A tryptophan on a helix is the most distinctive residue of this site, which also offers arginines, glutamates and proline-bearing loops. The target is a DUF1364 domain-containing protein from Pseudomonadota, possibly one domain of it, and the binder is a nanobody. All structures and outcomes here are computed, and none has been tested by experiment.

Target sequence: MTDLRKLARGQPCQLRLPGICNHDNETTVLAHVKAGWCGSSKPPDICGIWMCSNCHDVFDGRRYSEYSRTELDAEALRALTQQLVWYVRHGVVRW

Starting nanobody: QVQLVESGGGLVQPGRSLRLSCAASGYTISGYYMAWYRQAPGKQRELVASIGIFGRTYYADSVKGRFTISRDNGKNTVYLQMNSLKPEDTAVYYCNVEYWDYWGQGTQVTVSS

This is the structural model for those sequences.
Amino acid sequence: MTDLRKLARGQPCQLRLPGICNHDNETTVLAHVKAGWCGSSKPPDICGIWMCSNCHDVFDGRRYSEYSRTELDAEALRALTQQLVWYVRHGVVRW
Amino acid sequence: QVQLVESGGGLVQPGRSLRLSCAASGYTISGYYMAWYRQAPGKQRELVASIGIFGRTYYADSVKGRFTISRDNGKNTVYLQMNSLKPEDTAVYYCNVEYWDYWGQGTQVTVSS
Repeated sequence: MTDLRKLARGQPCQLRLPGICNHDNETTVLAHVKAGWCGSSKPPDICGIWMCSNCHDVFDGRRYSEYSRTELDAEALRALTQQLVWYVRHGVVRW
Repeated sequence: QVQLVESGGGLVQPGRSLRLSCAASGYTISGYYMAWYRQAPGKQRELVASIGIFGRTYYADSVKGRFTISRDNGKNTVYLQMNSLKPEDTAVYYCNVEYWDYWGQGTQVTVSS
């Protein structure tokens, strides 16, 4: 079973928020997206996006930016779609 | 099928301007992330400018203040206006809608006296 958190190491940021992203692959982690999630635990790792440290902090609300929550969630939808396509094309997920 | 076609490159003297175009087909660019990358001989491809789904922009430090990314949804086209060109801007320029998937042939920009 592929460890999706380990797979994120060194990968490019998929969120790539203009004006926020540092484009530093060394900071990339698997950042979980909680939109639509109402369970008591974290969303599954498949509901995650490769994010650099800057994008991650802004997305999670730990760092201020001019991005609204609506903007952040829309960018995350784009990035999550790209993330899932990457997994399928690289044999991480079968469909 | 998505296709991205870059154009507008050429040979110019330092200090001059060029406008690059990226025409998309099979893909609607409105409301989506678009970016310009460049690759000089023997170097890795680098991000030059990007425009997010709500129109927010990013520029690499080396081009900030000189380059402007924009899009025209009516023409399904993204532009890169390159002013005050320098020899170090010499590269093949690519537009891209997704980081890893859709790379065209690019358009050559050469800045030399």

Numbering runs sequentially along each chain, without an antibody scheme. Initially, the binder's CDR1 meets target R16, P18 and R78; CDR2 reaches P18, E66, Y67, E71, A74 and E75; and CDR3 touches P12, Q82, V85, W86 and R89. Every substitution is made in the binder and judged against the baseline, the best design up to that point.

## Trial 1: position 99

Y to Q at position 99 replaces a CDR3 ring that rests on target P12. Predicted affinity rises, and Q99 joins the baseline. The glutamine keeps P12 and also reaches target R16, perhaps because a slimmer, flexible polar side chain fits better beside the arginine.

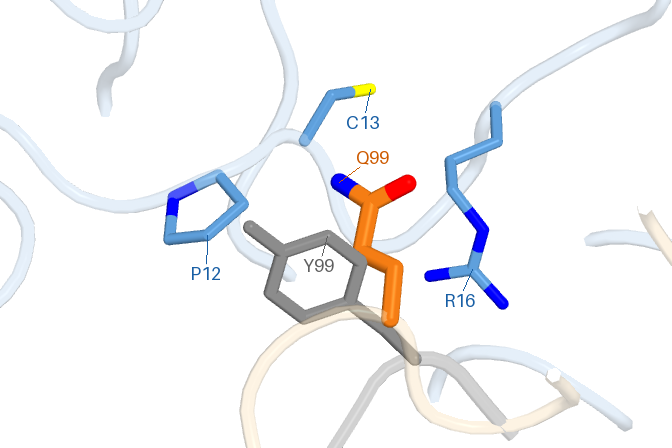
Y to Q at position 99, with the old side chain gray, the new one orange and target P12, C13 and R16 blue. Here and below, any dashes link polar atoms that lie close in one sampled model; the discussion ignores those that don't recur across predictions.

## Trial 2: position 32

Y to F at position 32 removes the hydroxyl from a CDR1 residue that grazes target R78. Computed binding goes down. F32 has no lasting target contact, and a purely nonpolar ring may suit this charged margin poorly.

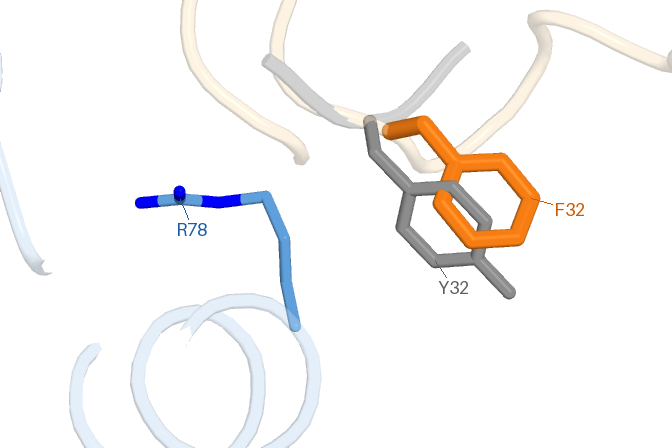
Y to F at position 32, near target R78.

## Trial 3: position 53

I to V at position 53 shortens a CDR2 residue that lies against target A74 and E75 and hydrogen-bonds to E75 through its backbone. The substitution is predicted to be harmful. Valine touches R78 instead, and the pose shifts: the binder gains contacts with Q82 and H23, but its Y33 leaves R78 and its F54 leaves E71. Isoleucine's extra carbon probably helps seat the loop.

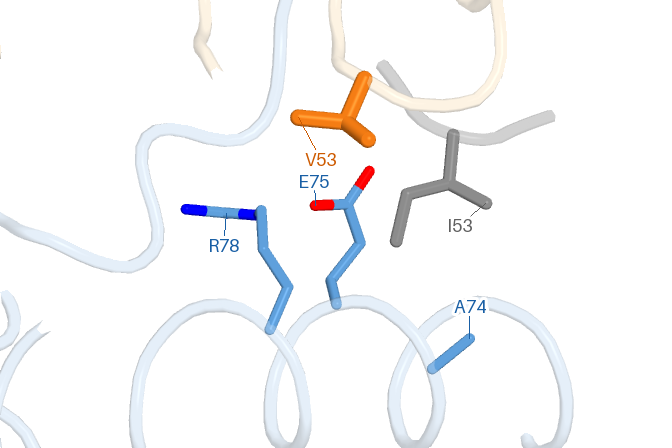
I to V at position 53, with target A74, E75 and R78.

## Trial 4: position 32

Y to N at position 32 puts a small amide where the ring brushes target R78. Computed binding goes up, and N32 is carried forward. Asparagine makes the same faint contact, so the contacts do not explain the gain.

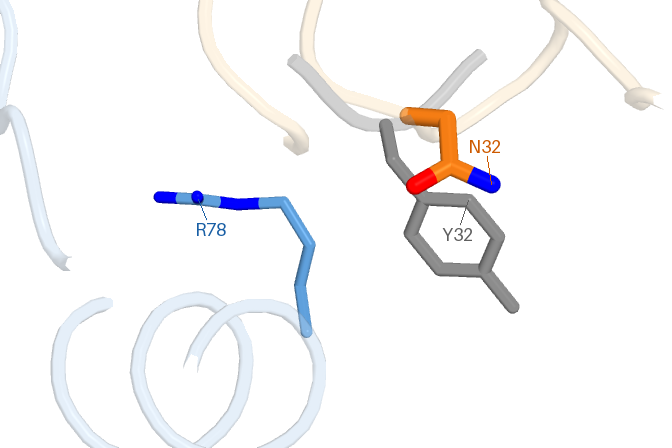
Y to N at position 32, beside target R78.

## Trial 5: positions 50 and 102

S to A at position 50 is paired with Y to I at position 102. The CDR2 serine skims target P18, and the CDR3 tyrosine hydrogen-bonds to target R89. Predicted affinity falls sharply. Neither replacement holds a target contact, and binder V97 loses its backbone hydrogen bond to Q82. Lost polar bonds are a plausible cause, though the substitutions cannot be judged separately.

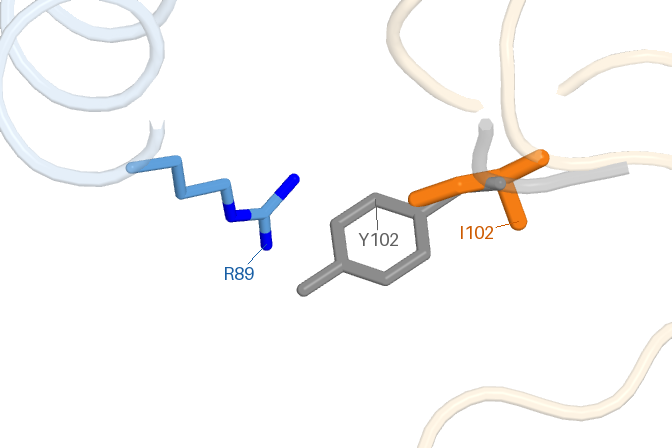
Y to I at position 102, near target R89.

## Trial 6: positions 33 and 99

Y to E at position 33 comes with Q to S at position 99. The tyrosine spans target R16, P18 and R78, while the glutamine now lies against Q82. The pair is predicted to be very harmful. E33 forms a salt bridge with R16, and binder S99 and N32 hydrogen-bond to Q82, but the ring's packing and the V97 bond disappear. The new polar links apparently cannot repay those losses.

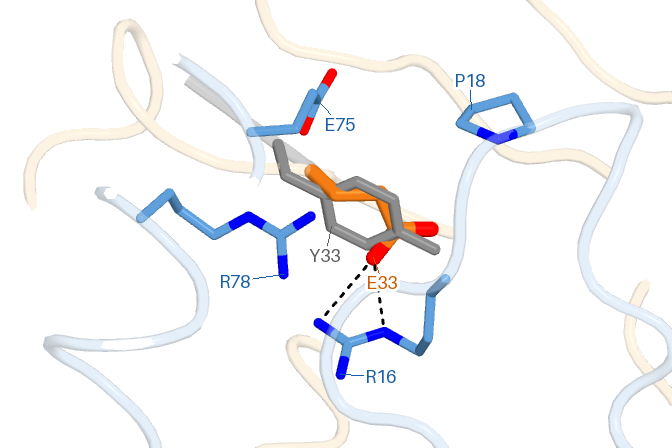
Y to E at position 33, with target R16, P18, E75 and R78.

## Trial 7: position 51

I to Y at position 51 enlarges a CDR2 residue only marginally in contact with target P18. Computed binding goes down. Tyrosine gets no better hold, and the V97 bond to Q82 is lost. This position usually faces a nanobody's core, so the bulk may disturb the binder itself.

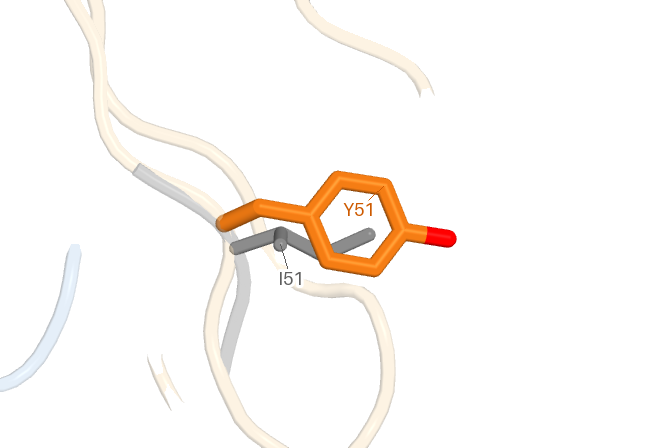
I to Y at position 51, with no target residue close enough to draw.

## Trial 8: position 56

R to I at position 56 removes a CDR2 arginine that lies along target E66 and Y67, hydrogen-bonds to the E66 backbone and forms a salt bridge with E71. Predicted affinity falls steeply. No reliable binding arrangement emerges, probably because isoleucine offers this acidic patch neither charge nor a side-chain hydrogen bond.

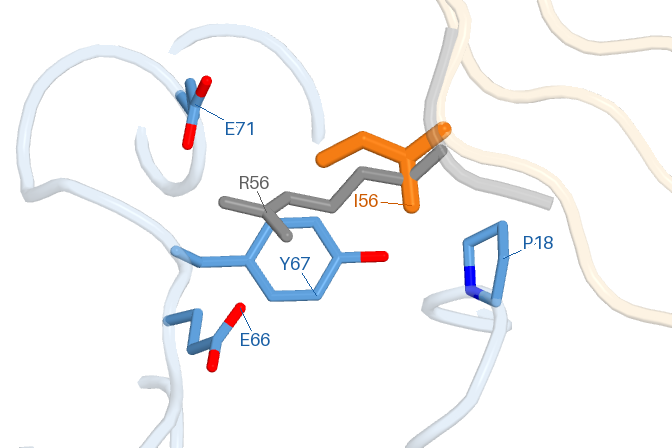
R to I at position 56, with target P18, E66, Y67 and E71.

## Trial 9: position 33

Y to W at position 33 widens the ring that covers target R16, P18 and R78. The substitution is predicted to be harmless but no real gain, so the baseline keeps tyrosine. Tryptophan preserves the packing and adds a hydrogen bond to the R16 backbone, while binder W100 gains contact with R89. Either flat face seems to suit the proline and arginines.

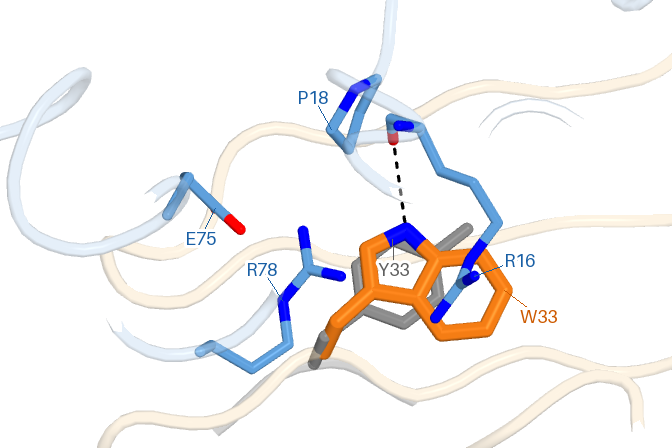
Y to W at position 33, with target R16, P18, E75 and R78.

## Trial 10: position 53

I to R at position 53 brings a charge to the residue nestled against target A74, E75 and R78. Computed binding drops a long way. Arginine keeps the backbone bond to E75 and adds a hydrogen bond to the A74 backbone, but packing on A74 and the V97 bond are lost. As with valine, the fit seems poorer, and nearby R78 may also repel the charge.

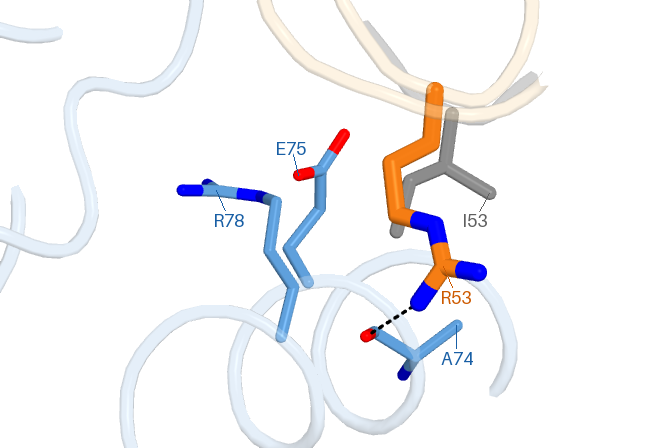
R replacing I at position 53, with target A74, E75 and R78.

## Trial 11: position 56

R to T at position 56 places a short polar side chain where arginine engages target E66, Y67 and E71. This is predicted to be very harmful. The binder's placement becomes uncertain, suggesting that a hydroxyl cannot supply arginine's reach and charge.

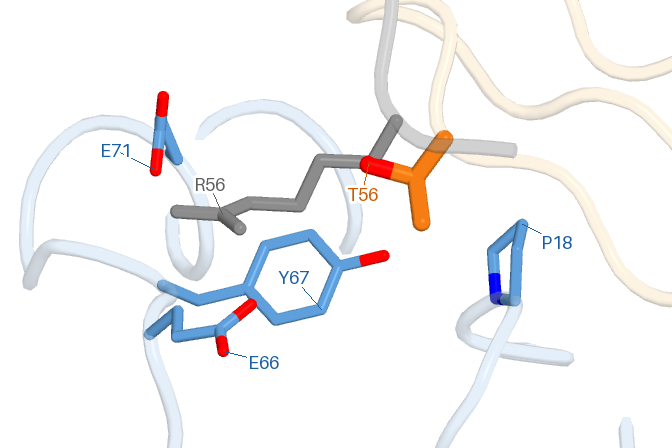
R to T at position 56, with target P18, E66, Y67 and E71.

## Trial 12: position 56

R to M at position 56 keeps a long, flexible chain at target E66 and Y67 but drops the charge that pairs with E71. Predicted affinity again falls heavily. The model settles on no dependable pose, so length alone appears insufficient.

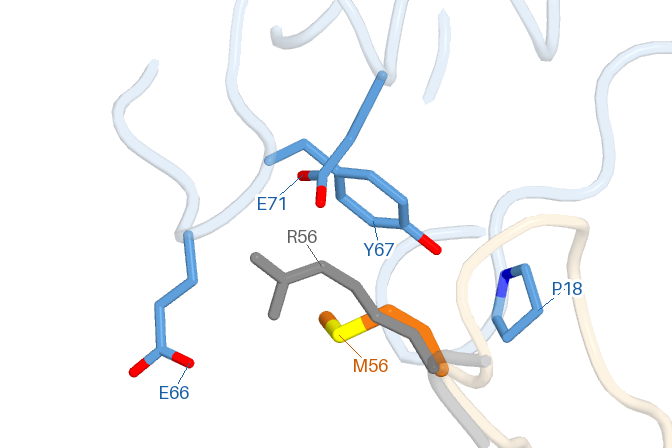
R to M at position 56, with target P18, E66, Y67 and E71.

## Trial 13: position 32

N to W at position 32 installs a large ring where asparagine lightly touches target R78. Computed binding goes down. Tryptophan does lie against R78, and binder W100 picks up P12, but the V97 bond to Q82 is lost. Since asparagine also outperforms tyrosine, which outperforms phenylalanine, this position seems to prefer a small polar residue.

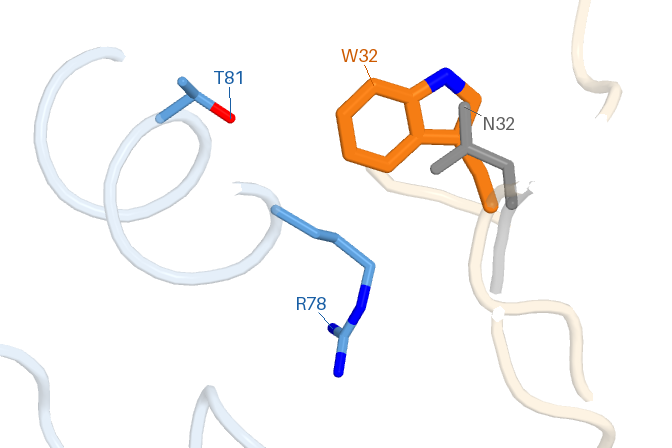
N to W at position 32, with target R78 and T81.

## Trial 14: position 56

R to S at position 56 cuts back the side chain that reaches target E66, Y67 and E71. The predicted harm is severe. No trustworthy pose results, consistent with the arginine anchoring CDR2.

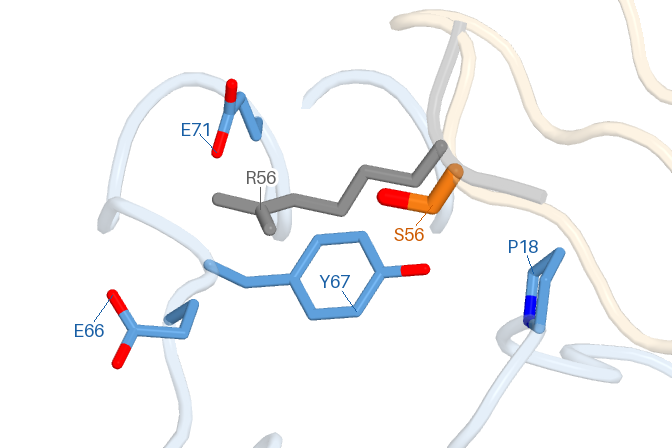
R to S at position 56, with target P18, E66, Y67 and E71.

## Trial 15: positions 33 and 58

Y to I at position 33 accompanies Y to R at position 58 in CDR2. Both rings rest on target P18, and Y33 also meets R16 and R78. Predicted affinity falls sharply. The complex cannot be modelled with confidence; stripping both rings from the proline may be responsible, but neither substitution is tested alone.

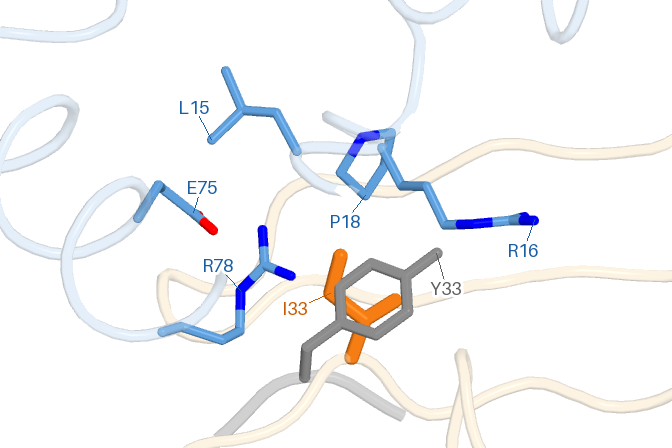
Y to I at position 33, with target L15, R16, P18, E75 and R78.

## Trial 16: position 50

S to R at position 50 puts a long, charged side chain where serine just reaches target P18. Computed binding goes far down. R50 lands near target R16, and repulsion and crowding probably unsettle the interface. Binder Y33 gains hydrogen bonds to E75 and R78, but binder L47 loses H23, I53 its bond to E75, and R56 its packing on E66.

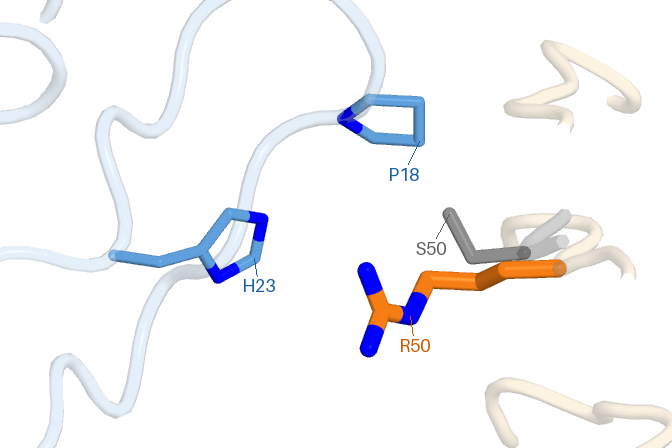
S to R at position 50, with target P18 and H23.

## Trial 17: positions 98 and 101

E to Q at position 98 is combined with D to E at position 101, both in CDR3. In the baseline, E98 forms a salt bridge with target R16, and D101 grazes target R89. The pair is predicted to be helpful, and both are kept. Q98 gives up R16 to lie against Q82, while E101 forms a salt bridge with R89. Glutamate's longer reach may matter, but the credit cannot be divided.

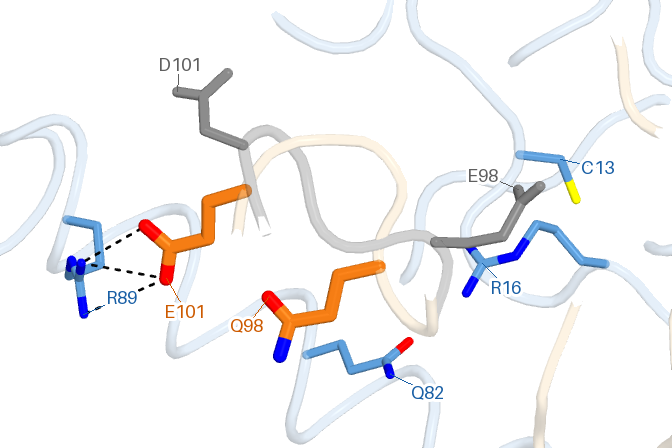
E to Q at position 98 and D to E at position 101, with target C13, R16, Q82 and R89.

## Trial 18: position 56

R to S at position 56 is now made on the updated baseline, where arginine still engages target E66, Y67 and E71. Predicted affinity falls steeply. This time a pose survives, with serine against Y67, but the hydrogen bond and salt bridge are gone. The revised CDR3 apparently cannot compensate.

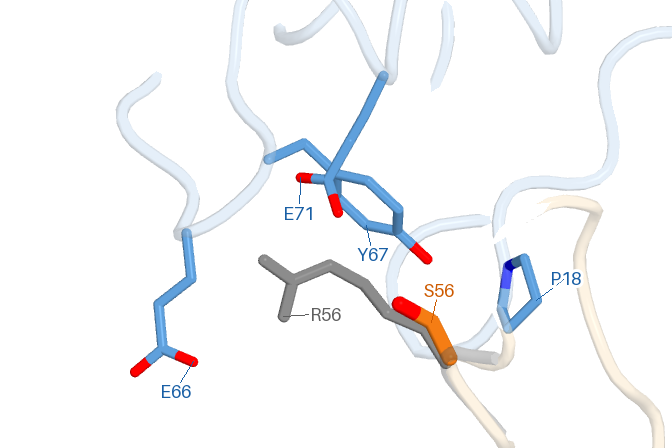
R to S at position 56, shown with target P18, E66, Y67 and E71.

## Trial 19: position 31

G to F at position 31 adds a ring at a CDR1 position with no regular target contact. Computed binding is essentially unchanged, and glycine stays. Phenylalanine finds no partner either, so it probably lies outside the interface.

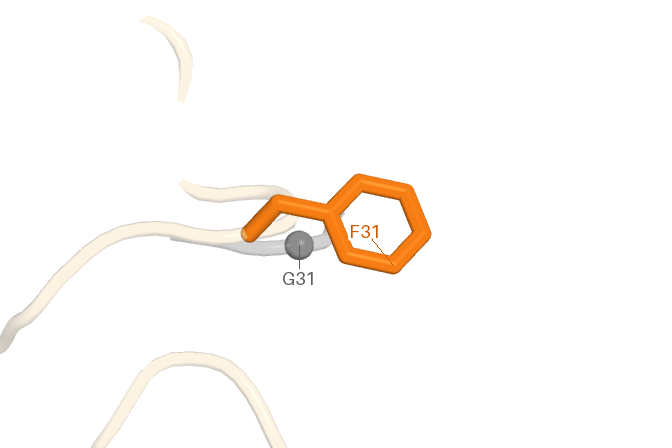
G to F at position 31, with no target residue near enough to draw.

## What the target wants

The best design comes from trial 17 and carries N32, Q98, Q99 and E101. Its predicted binding is far better than the starting nanobody's, although the modelled interface is only moderately confident.

Final nanobody: QVQLVESGGGLVQPGRSLRLSCAASGYTISGNYMAWYRQAPGKQRELVASIGIFGRTYYADSVKGRFTISRDNGKNTVYLQMNSLKPEDTAVYYCNVQQWEYWGQGTQVTVSS

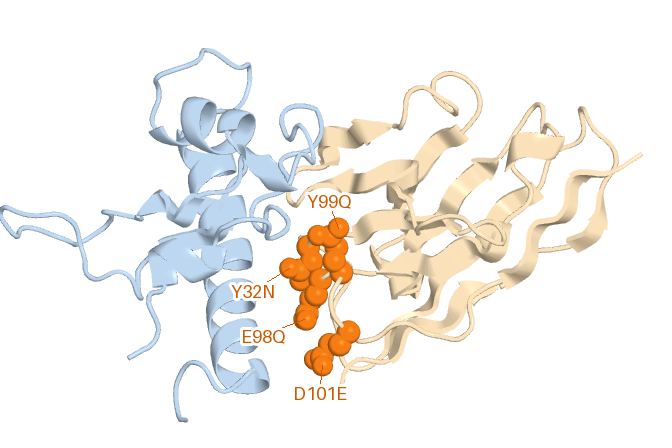
The final complex, with the target pale blue, the binder pale orange and side chains that differ from the start as orange spheres.

The predictions favor arginine at binder position 56, facing target E66, Y67 and E71; every uncharged replacement tried is very costly. They favor isoleucine at 53 against target A74, E75 and R78, and tyrosine or tryptophan at 33 across target R16, P18 and R78. Binder Y58 also covers P18, while L47, F54 and W100 meet target H23, A74 and W86 respectively, though their individual contributions are untested.

In CDR3, the predictions favor glutamine at 99 near target R16, and Q98 together with E101 toward target Q82 and R89. The backbone bond from binder V97 to Q82 seems worth preserving, since several designs with weaker predicted binding lose it. Position 32 does best with a small amide. The changes to avoid are aromatic rings at 32 or 51, arginine at 50 or 53, and shortening I53, even when they bring new contacts.